The target is a Zn-ribbon domain-containing OB-fold protein from Actinomycetes, or possibly one domain of it, with this sequence: MTSVLEHELLRDDILAIEPFRLIGTRCEPAGHVTFPRRDFCPTCHSADVENCDLPLDGTLETFTTVRQAPPGLAVPYMLGFVKLDGPVVLLSRIVGGDRVAPQIGARVHAIPYLLNSSGKELLAFAFELVEEDRNA

Its binding site combines strands from the C-terminal part of the chain with nearby loops, mostly from the N-terminal stretch. The binder is a nanobody (VHH) of 116 residues, which starts as: QVQLVESGGGLVQPRGSLRLSCAASGFTSRISIMSWYRQAPGKEREMVSTIILADGNTNYSDSVKGRFTISRDNAKNTVYLHMNSLKPEDTAVYYCNALSTRPVPWGQGTQVTVSS

Predicted structure:
């Protein structure tokens, strides 16, 4: 029997848990890949699109620390743009900075994450910093 | 293929304490969230506590809040449940659970019995 957390998904149209996947859009005419999933290609506006699973590994392009947030959101936390191993760049919470110093170019990997919203935990995603130079 | 092994259960008197351990082995680098669940006879499995391994953020069910503490040792791929002020209603099989990018089977659990 596989393990599952009993939490509501933040968005079930861009995120799946078994297995963990991030879901984007691929247009058929030009092959543009984008995130989040949409019913059309935002680059060429084609409606000839299909869902596609995105790579879960990427590179940290930029990051910043958020120190002010609405009540109920703990601060500080890190946000960054992640260039996936592919054409997609997306914005995500970045975690693991206490173990791996964040820097532009650092490797990151998508993980399931829990966000607390109005006392309810929602299953979402984050990108965790990984150590590139350890053989493993 | 992550495997989870719970240990540390036993018989304890009311208001006593126990520490449960959950050791993860196998493809553990992709585990992001670990949890404790429990199941009393004739009842549904219920969440007890959750920890996000990357940042240590924790949560607890209302029935255990203030009495139980979840902690982690990432170097050993192990989480702990420190149970204090135990009550007979805490009697259950305790399971740890992990959420990874790959499916993780439930372990066999560890029995905790608080004498009445």
């Amino acid at each position: 029997m596989t393990s599952v957390l009993e939490h509501e998904l933040l968005r079930d149209d861009i995120l799946a848990i078994e297995p963990f996947r991030l879901i984007g859009t691929r247009c058929e005419p030009a092959g543009h890949v984008t995130f989040p999933r949409r019913d059309f290609c935002p680059t060429c506006h084609s409606a000839d699109v299909e869902n596609c699973d995105l790579p879960l590994d990427g590179t940290l392009e930029t990051f910043t620390t958020v120190r002010q947030a609405p009540p109920g959101l703990a601060v500080p936390y890190m946000l960054g743009f992640v260039k996936l191993d592919g054409p997609v760049v997306l914005l995500s919470r970045i975690v693991g900075g206490d173990r791996v110093a964040p820097q532009i170019g650092a490797r990151v990997h998508a993980i399931p994450y829990l966000l607390n919203s109005s006392g309810k935990e929602l299953l979402a995603f984050a990108f965790e910093l990984v150590e590139e130079d350890r053989n493993a | 293929q992550v495997q989870l092994v719970e240990s540390g259960g036993g018989l304890v008197q009311p208001r006593g304490s126990l520490r449960l351990s959950c050791a993860a082995s196998g493809f553990t680098s992709r585990i992001s969230i670990m949890s404790w669940y429990r199941q009393a006879p004739g009842k549904e499995r219920e969440m007890v506590s959750t920890i996000i391994l990357a940042d240590g953020n924790t949560n607890y069910s209302d029935s255990v809040k203030g009495r139980f503490t979840i902690s982690r040792d990432n170097a050993k791929n192990t989480v702990y449940l420190h149970m204090n002020s135990l009550k007979p209603e805490d009697t259950a099989v305790y399971y740890c659970n992990a959420l990874s990018t790959r499916p993780v089977p439930w372990g066999q659990g560890t029995q905790v019995t608080v004498s009445s």

Residues are numbered sequentially along each chain, without an antibody numbering scheme. All structures are predicted, and every effect on binding is a computed judgment of the modelled interface, not a measurement.

In the starting model, the binder's CDR1 and CDR2 lie against the target strand running from Ile111 to Leu114, while CDR3 reaches toward the target's N-terminus. Each round applies one or more swaps to the working design, meaning the best design up to that point.

The first round, A54W, is disfavored by the calculation. Binder Ala54, in CDR2, rests against target Val95 and Glu128, and with tryptophan there the complex cannot be modelled with confidence. The indole may be too large for a space that suits a methyl group, although there are no reliable new contacts to confirm this. Alanine stays.

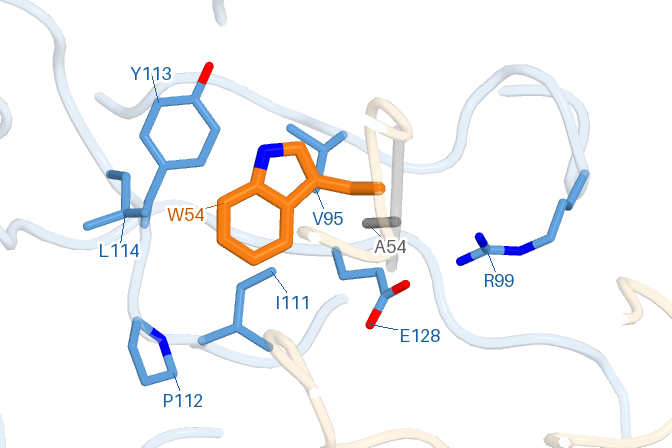
The A54W swap, with the old side chain in gray, the new one in orange, and target residues including Val95, Tyr113 and Glu128 in blue. These views use one predicted model apiece and draw its polar contacts as dashes; the text goes by what most predictions agree on, which may be fewer bonds.

The next swap, I52N, is favored. In CDR2, Ile52 lies against target Tyr113 and Leu114. Asn52 keeps the tyrosine contact and trades the packing on Leu114 for a hydrogen bond to that residue's backbone. Nearby, binder Thr50 gains packing on Leu114 and a hydrogen bond to target Glu121. The amide probably helps by satisfying a backbone polar group, which a hydrocarbon side chain cannot do. Asn52 enters the working design.

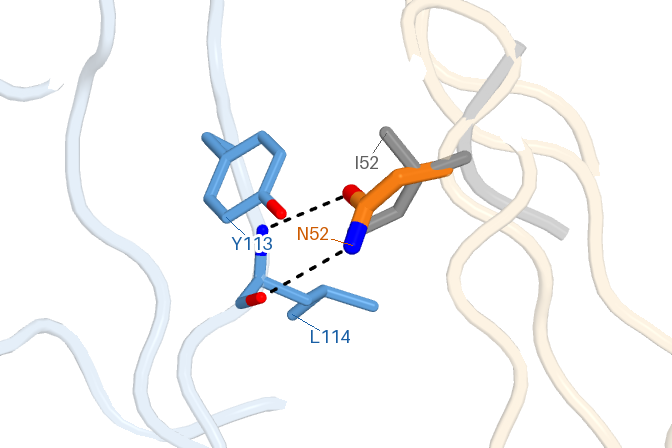
The I52N swap beside target Tyr113 and Leu114.

The calculation also favors T50S/T101L. Ser50, in CDR2, keeps the hydrogen bond to target Glu121 but no longer leans on Leu114, which binder Asn52 now packs against. Binder Met47 gains contact with Glu121, while binder Ser32 loses target Ile111. In CDR3, Thr101 sits against target Phe20, whereas Leu101 only grazes Pro19 and Phe20. Removing the threonine methyl at position 50 may let CDR2 settle more comfortably, but the effects of the two swaps cannot be separated. Both are carried forward.

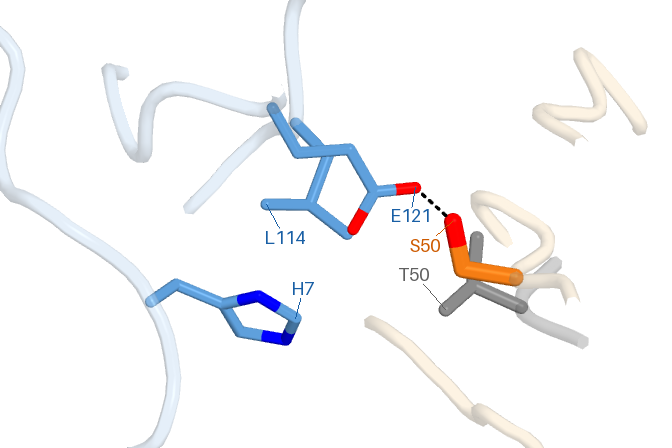
The T50S swap with target His7, Leu114 and Glu121.

N57R/L101T is disfavored. Asn57, in CDR2, makes only slight contact with target Tyr113. The longer Arg57 reaches the backbone of target Ala74 and Pro76 and forms hydrogen bonds there, but it also brings its positive charge close to target Arg93. Thr101 loses the light contact that leucine makes with Pro19 and Phe20. Elsewhere, binder Arg30 gains a hydrogen bond to target His109, and binder Ser32 returns to Ile111. Charge repulsion, the loss at position 101, or both may outweigh these gains, and neither swap is kept.

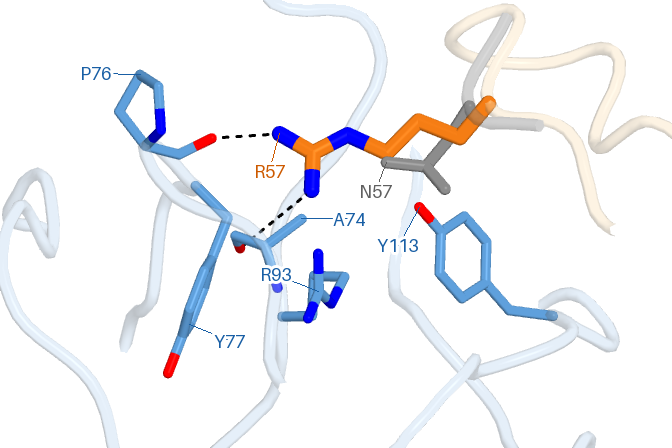
The N57R swap among target Ala74, Pro76, Arg93 and Tyr113.

The round that brings in I33Y/N97F is strongly disfavored by the calculation. Ile33, in CDR1, spans target Pro112, Tyr113 and Leu114. Tyr33 retains only Leu114 from that set and forms a hydrogen bond to target His7. In CDR3, position 97 skims target Ser3 and Val4 as either asparagine or phenylalanine. Binder Ser32 gains packing on target Ile111 and a hydrogen bond to the Pro112 backbone. Loss of the isoleucine's close fit along the strand is the likelier cause, though it is not tested alone. The working design is unchanged.

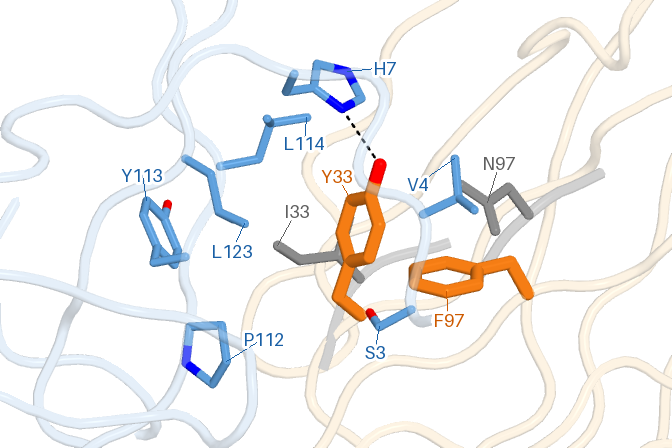
The I33Y/N97F swaps with target Ser3, Val4, His7 and Pro112 through Leu114.

With N52E/D55T, the design is again strongly disfavored. Before the swaps, Asn52 lies against target Tyr113 and Leu114 and bonds to the Leu114 backbone, while Asp55, also in CDR2, contacts target Val95 and Tyr113 and hydrogen-bonds to the tyrosine. Afterward, no dependable placement of the binder emerges. A charged glutamate cannot donate a hydrogen bond as asparagine can, and threonine lacks the aspartate's carboxylate, so either change could be responsible. Both are dropped.

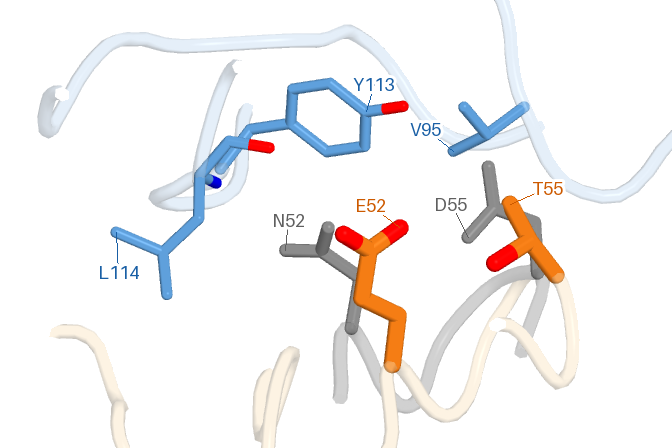
The N52E/D55T swaps with target Val95, Tyr113 and Leu114.

S100G, in CDR3, is favored by the calculation. Ser100 has no consistent contact with the target, and Gly100 only brushes target Phe20 and Pro112. Binder Ser32 gains packing on target Ile111 and a hydrogen bond to the Pro112 backbone, while the backbone of binder Val104 loses its bond to target Ser3. The glycine's own contacts explain little, but its greater backbone freedom may allow the loops to sit differently. It joins the working design.

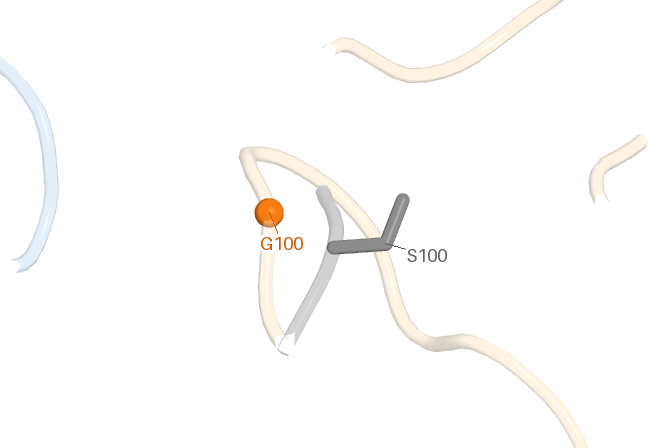
The S100G swap, with no target residue near enough to be drawn.

The calculation is essentially indifferent to N57V. Asparagine and valine alike make only glancing contact with target Tyr113, which suggests that a short side chain at this CDR2 position contributes little, whether polar or not. Asn57 is retained.

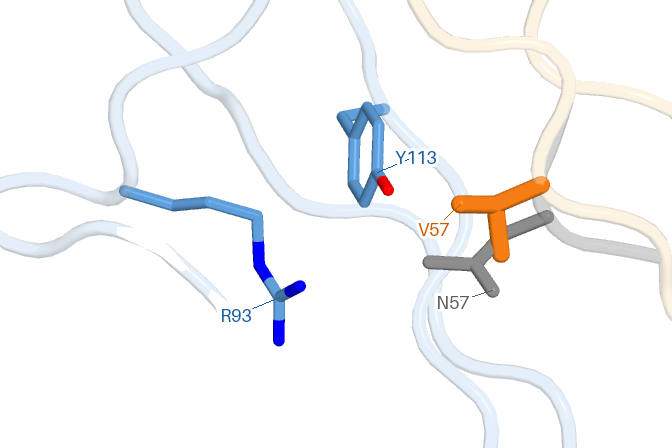
The N57V swap near target Arg93 and Tyr113.

N97R/L99F likewise comes out about even. Position 97 remains marginal, exchanging a faint contact with target Ser3 for one with Val4. Further along CDR3, Leu99 rests on target Pro112 and Leu123, whereas Phe99 rests on Val4 and Ile17. One set of hydrophobic contacts may simply substitute for another, although opposing effects of the two swaps cannot be excluded. Neither is adopted.

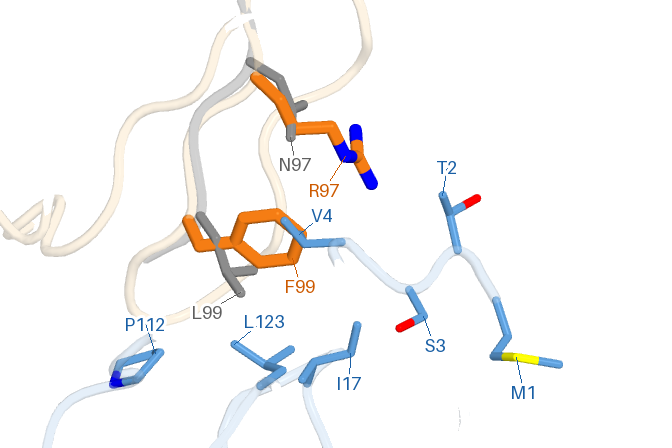
The N97R/L99F swaps with target Ser3, Val4, Ile17, Pro112 and Leu123.

The single swap N52T is strongly disfavored. Thr52 still meets target Tyr113, but it loses both the packing on Leu114 and the hydrogen bond to its backbone. Polarity alone thus seems insufficient here: the hydroxyl of the shorter, branched threonine probably cannot reach where the amide does. Asn52 stays.

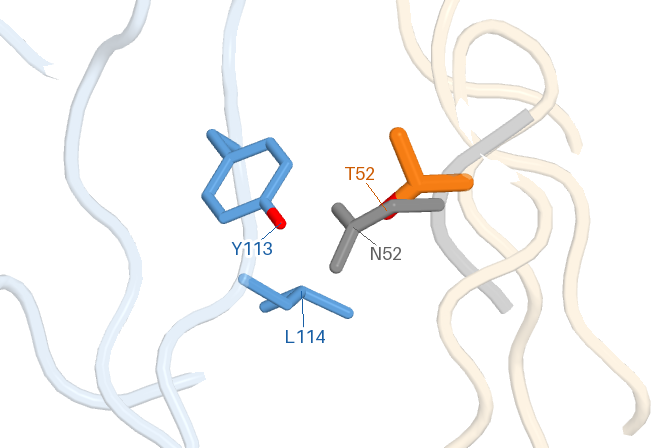
The N52T swap beside target Tyr113 and Leu114.

The calculation favors the CDR3 pair L101K/V104L. By this stage Leu101 packs against target Phe20, and their backbones share a hydrogen bond. Lys101 keeps the bond and gives up the packing. Val104 just reaches target Thr2, while Leu104 has no lasting target contact. Elsewhere, binder Leu99 gains target Ile17, and binder Ser32 exchanges its Ile111 contact and its bond to the Pro112 backbone for packing on Pro112. Binder Arg30 comes close to the like charge of target Arg99. These mixed changes offer no clear explanation, though better seating of Leu99 may contribute. Both swaps pass into the working design.

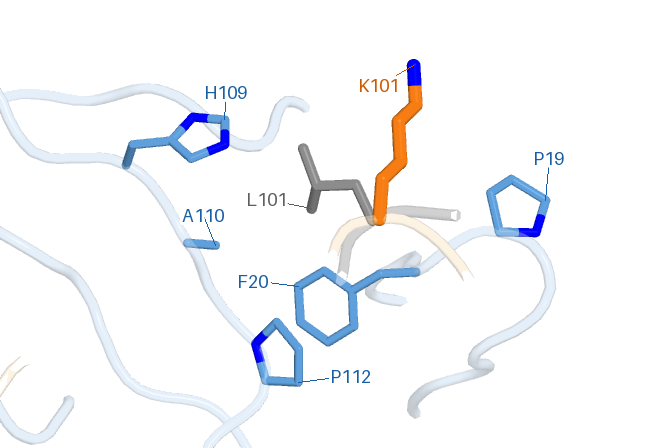
The L101K swap with target Pro19, Phe20, His109 and Pro112.

K101T is neither favored nor disfavored to any clear degree. Threonine makes the same main-chain hydrogen bond with target Phe20 as lysine does. Because that bond needs no particular side chain, the position plausibly accepts either residue in this setting. Lys101 remains.

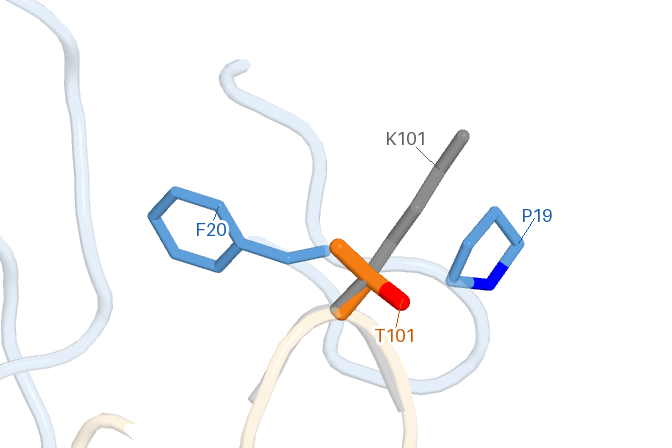
The K101T swap next to target Pro19 and Phe20.

A54Y/K101I is heavily disfavored by the calculation. In the working design, Ala54 fits against target Val95 and Glu128 and Lys101 pairs with the Phe20 backbone, but the variant yields no trustworthy model of the complex. The resemblance to A54W points to crowding by an aromatic ring at position 54, though a contribution from Ile101 remains possible. The pair is set aside.

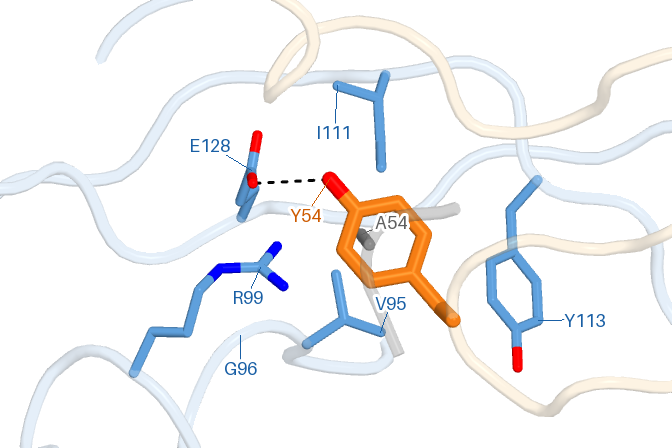
The A54Y swap among target Val95, Gly96, Arg99, Tyr113 and Glu128.

Shortening a CDR3 side chain with L99A is disfavored. Leu99 lies in a hydrophobic patch formed by target Leu5, Ile17, Pro112 and Leu123, and Ala99 keeps no stable hold on any of them. Since this swap is made alone, it is good evidence that filling the patch supports predicted binding. Leucine is kept.

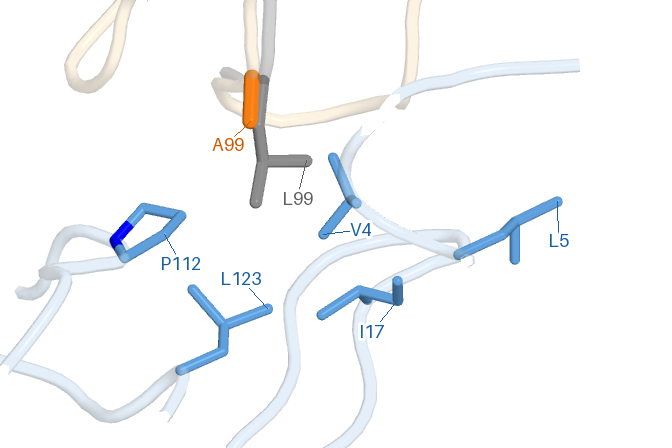
The L99A swap with target Leu5, Ile17, Pro112 and Leu123.

The calculation strongly disfavors N52I/L99W. Ile52 packs against target Tyr113 and Leu114 as asparagine does, but lacks the hydrogen bond to the backbone. Trp99 covers the same patch as leucine and extends to target Phe20, and binder Asn57 gains a hydrogen bond to Tyr113. The earlier rounds at position 52 suggest that the missing backbone bond is costly despite these additions, and the tryptophan's bulk may also play a part. Neither swap is carried forward.

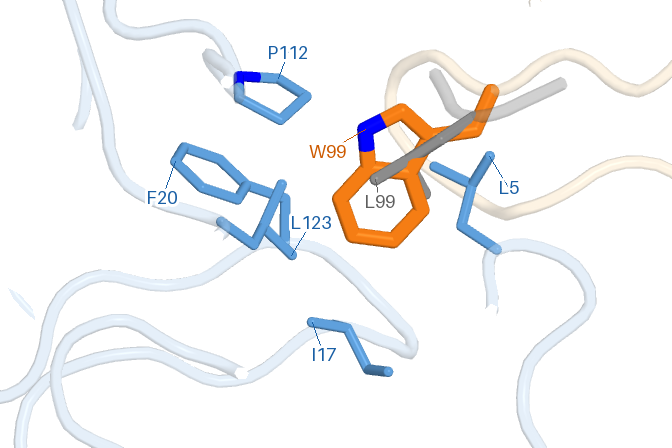
The L99W swap with target Leu5, Ile17, Phe20, Pro112 and Leu123.

S32A/G100V is disfavored by a wide margin. In CDR1, Ala32 lies against target Pro112 just as serine does. In CDR3, Val100 keeps a faint contact with Pro112 but not the one with Phe20. Farther away, binder Asn59 loses its hydrogen bond to target Glu121, and binder Leu99 loses Ile17. A branched valine may restrict a loop shape that glycine allows, although removal of the serine hydroxyl could matter too. The working design stands.

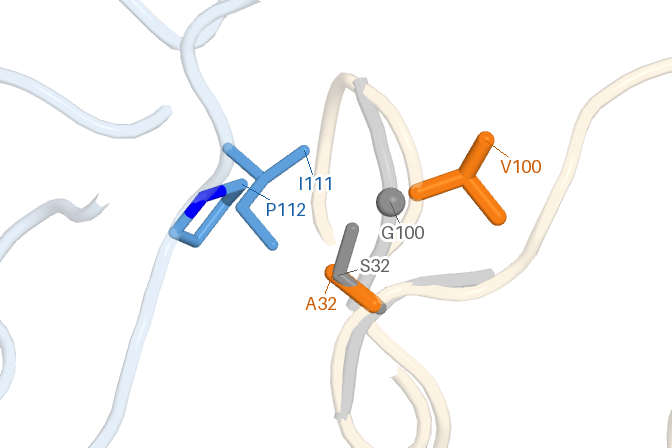
The S32A/G100V swaps with target Ile111 and Pro112.

The best design overall is the one reached with L101K/V104L, which differs from the start by T50S/I52N/S100G/T101K/V104L. The calculation favors it strongly over the starting nanobody, and its interface is predicted with confidence. Its sequence is: QVQLVESGGGLVQPRGSLRLSCAASGFTSRISIMSWYRQAPGKEREMVSSINLADGNTNYSDSVKGRFTISRDNAKNTVYLHMNSLKPEDTAVYYCNALGKRPLPWGQGTQVTVSS

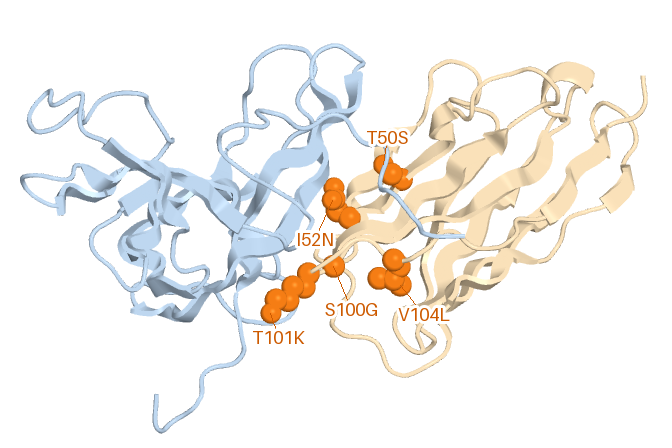
The whole final complex, with the target in pale blue, the binder in pale orange, and side chains that differ from the start as orange spheres.

Against this target, the predictions favor a binder that covers the strand from Pro112 to Leu114 and fills the adjacent hydrophobic patch. The clearest preference is for asparagine at binder position 52, bonding to the Leu114 backbone as neither isoleucine nor threonine does. Binder Ile33 supplies aliphatic packing along that strand, Asp55 hydrogen-bonds to target Tyr113, and the small polar Ser50 and Asn59 engage target Glu121, though these contributions are not individually isolated. Position 54 is best kept small against target Val95 and Glu128. Position 99 calls for a substantial hydrophobic side chain such as leucine to meet target Leu5, Ile17, Pro112 and Leu123. Glycine is preferred at 100, and lysine and threonine serve about equally at 101, where the backbone pairs with target Phe20.

The predictions argue against a large aromatic residue at 54, loss of the amide at 52, and truncation to alanine at 99. Less certainly, because the evidence comes from paired swaps, they also discourage tyrosine at 33, valine at 100, and an arginine at 57 that approaches target Arg93.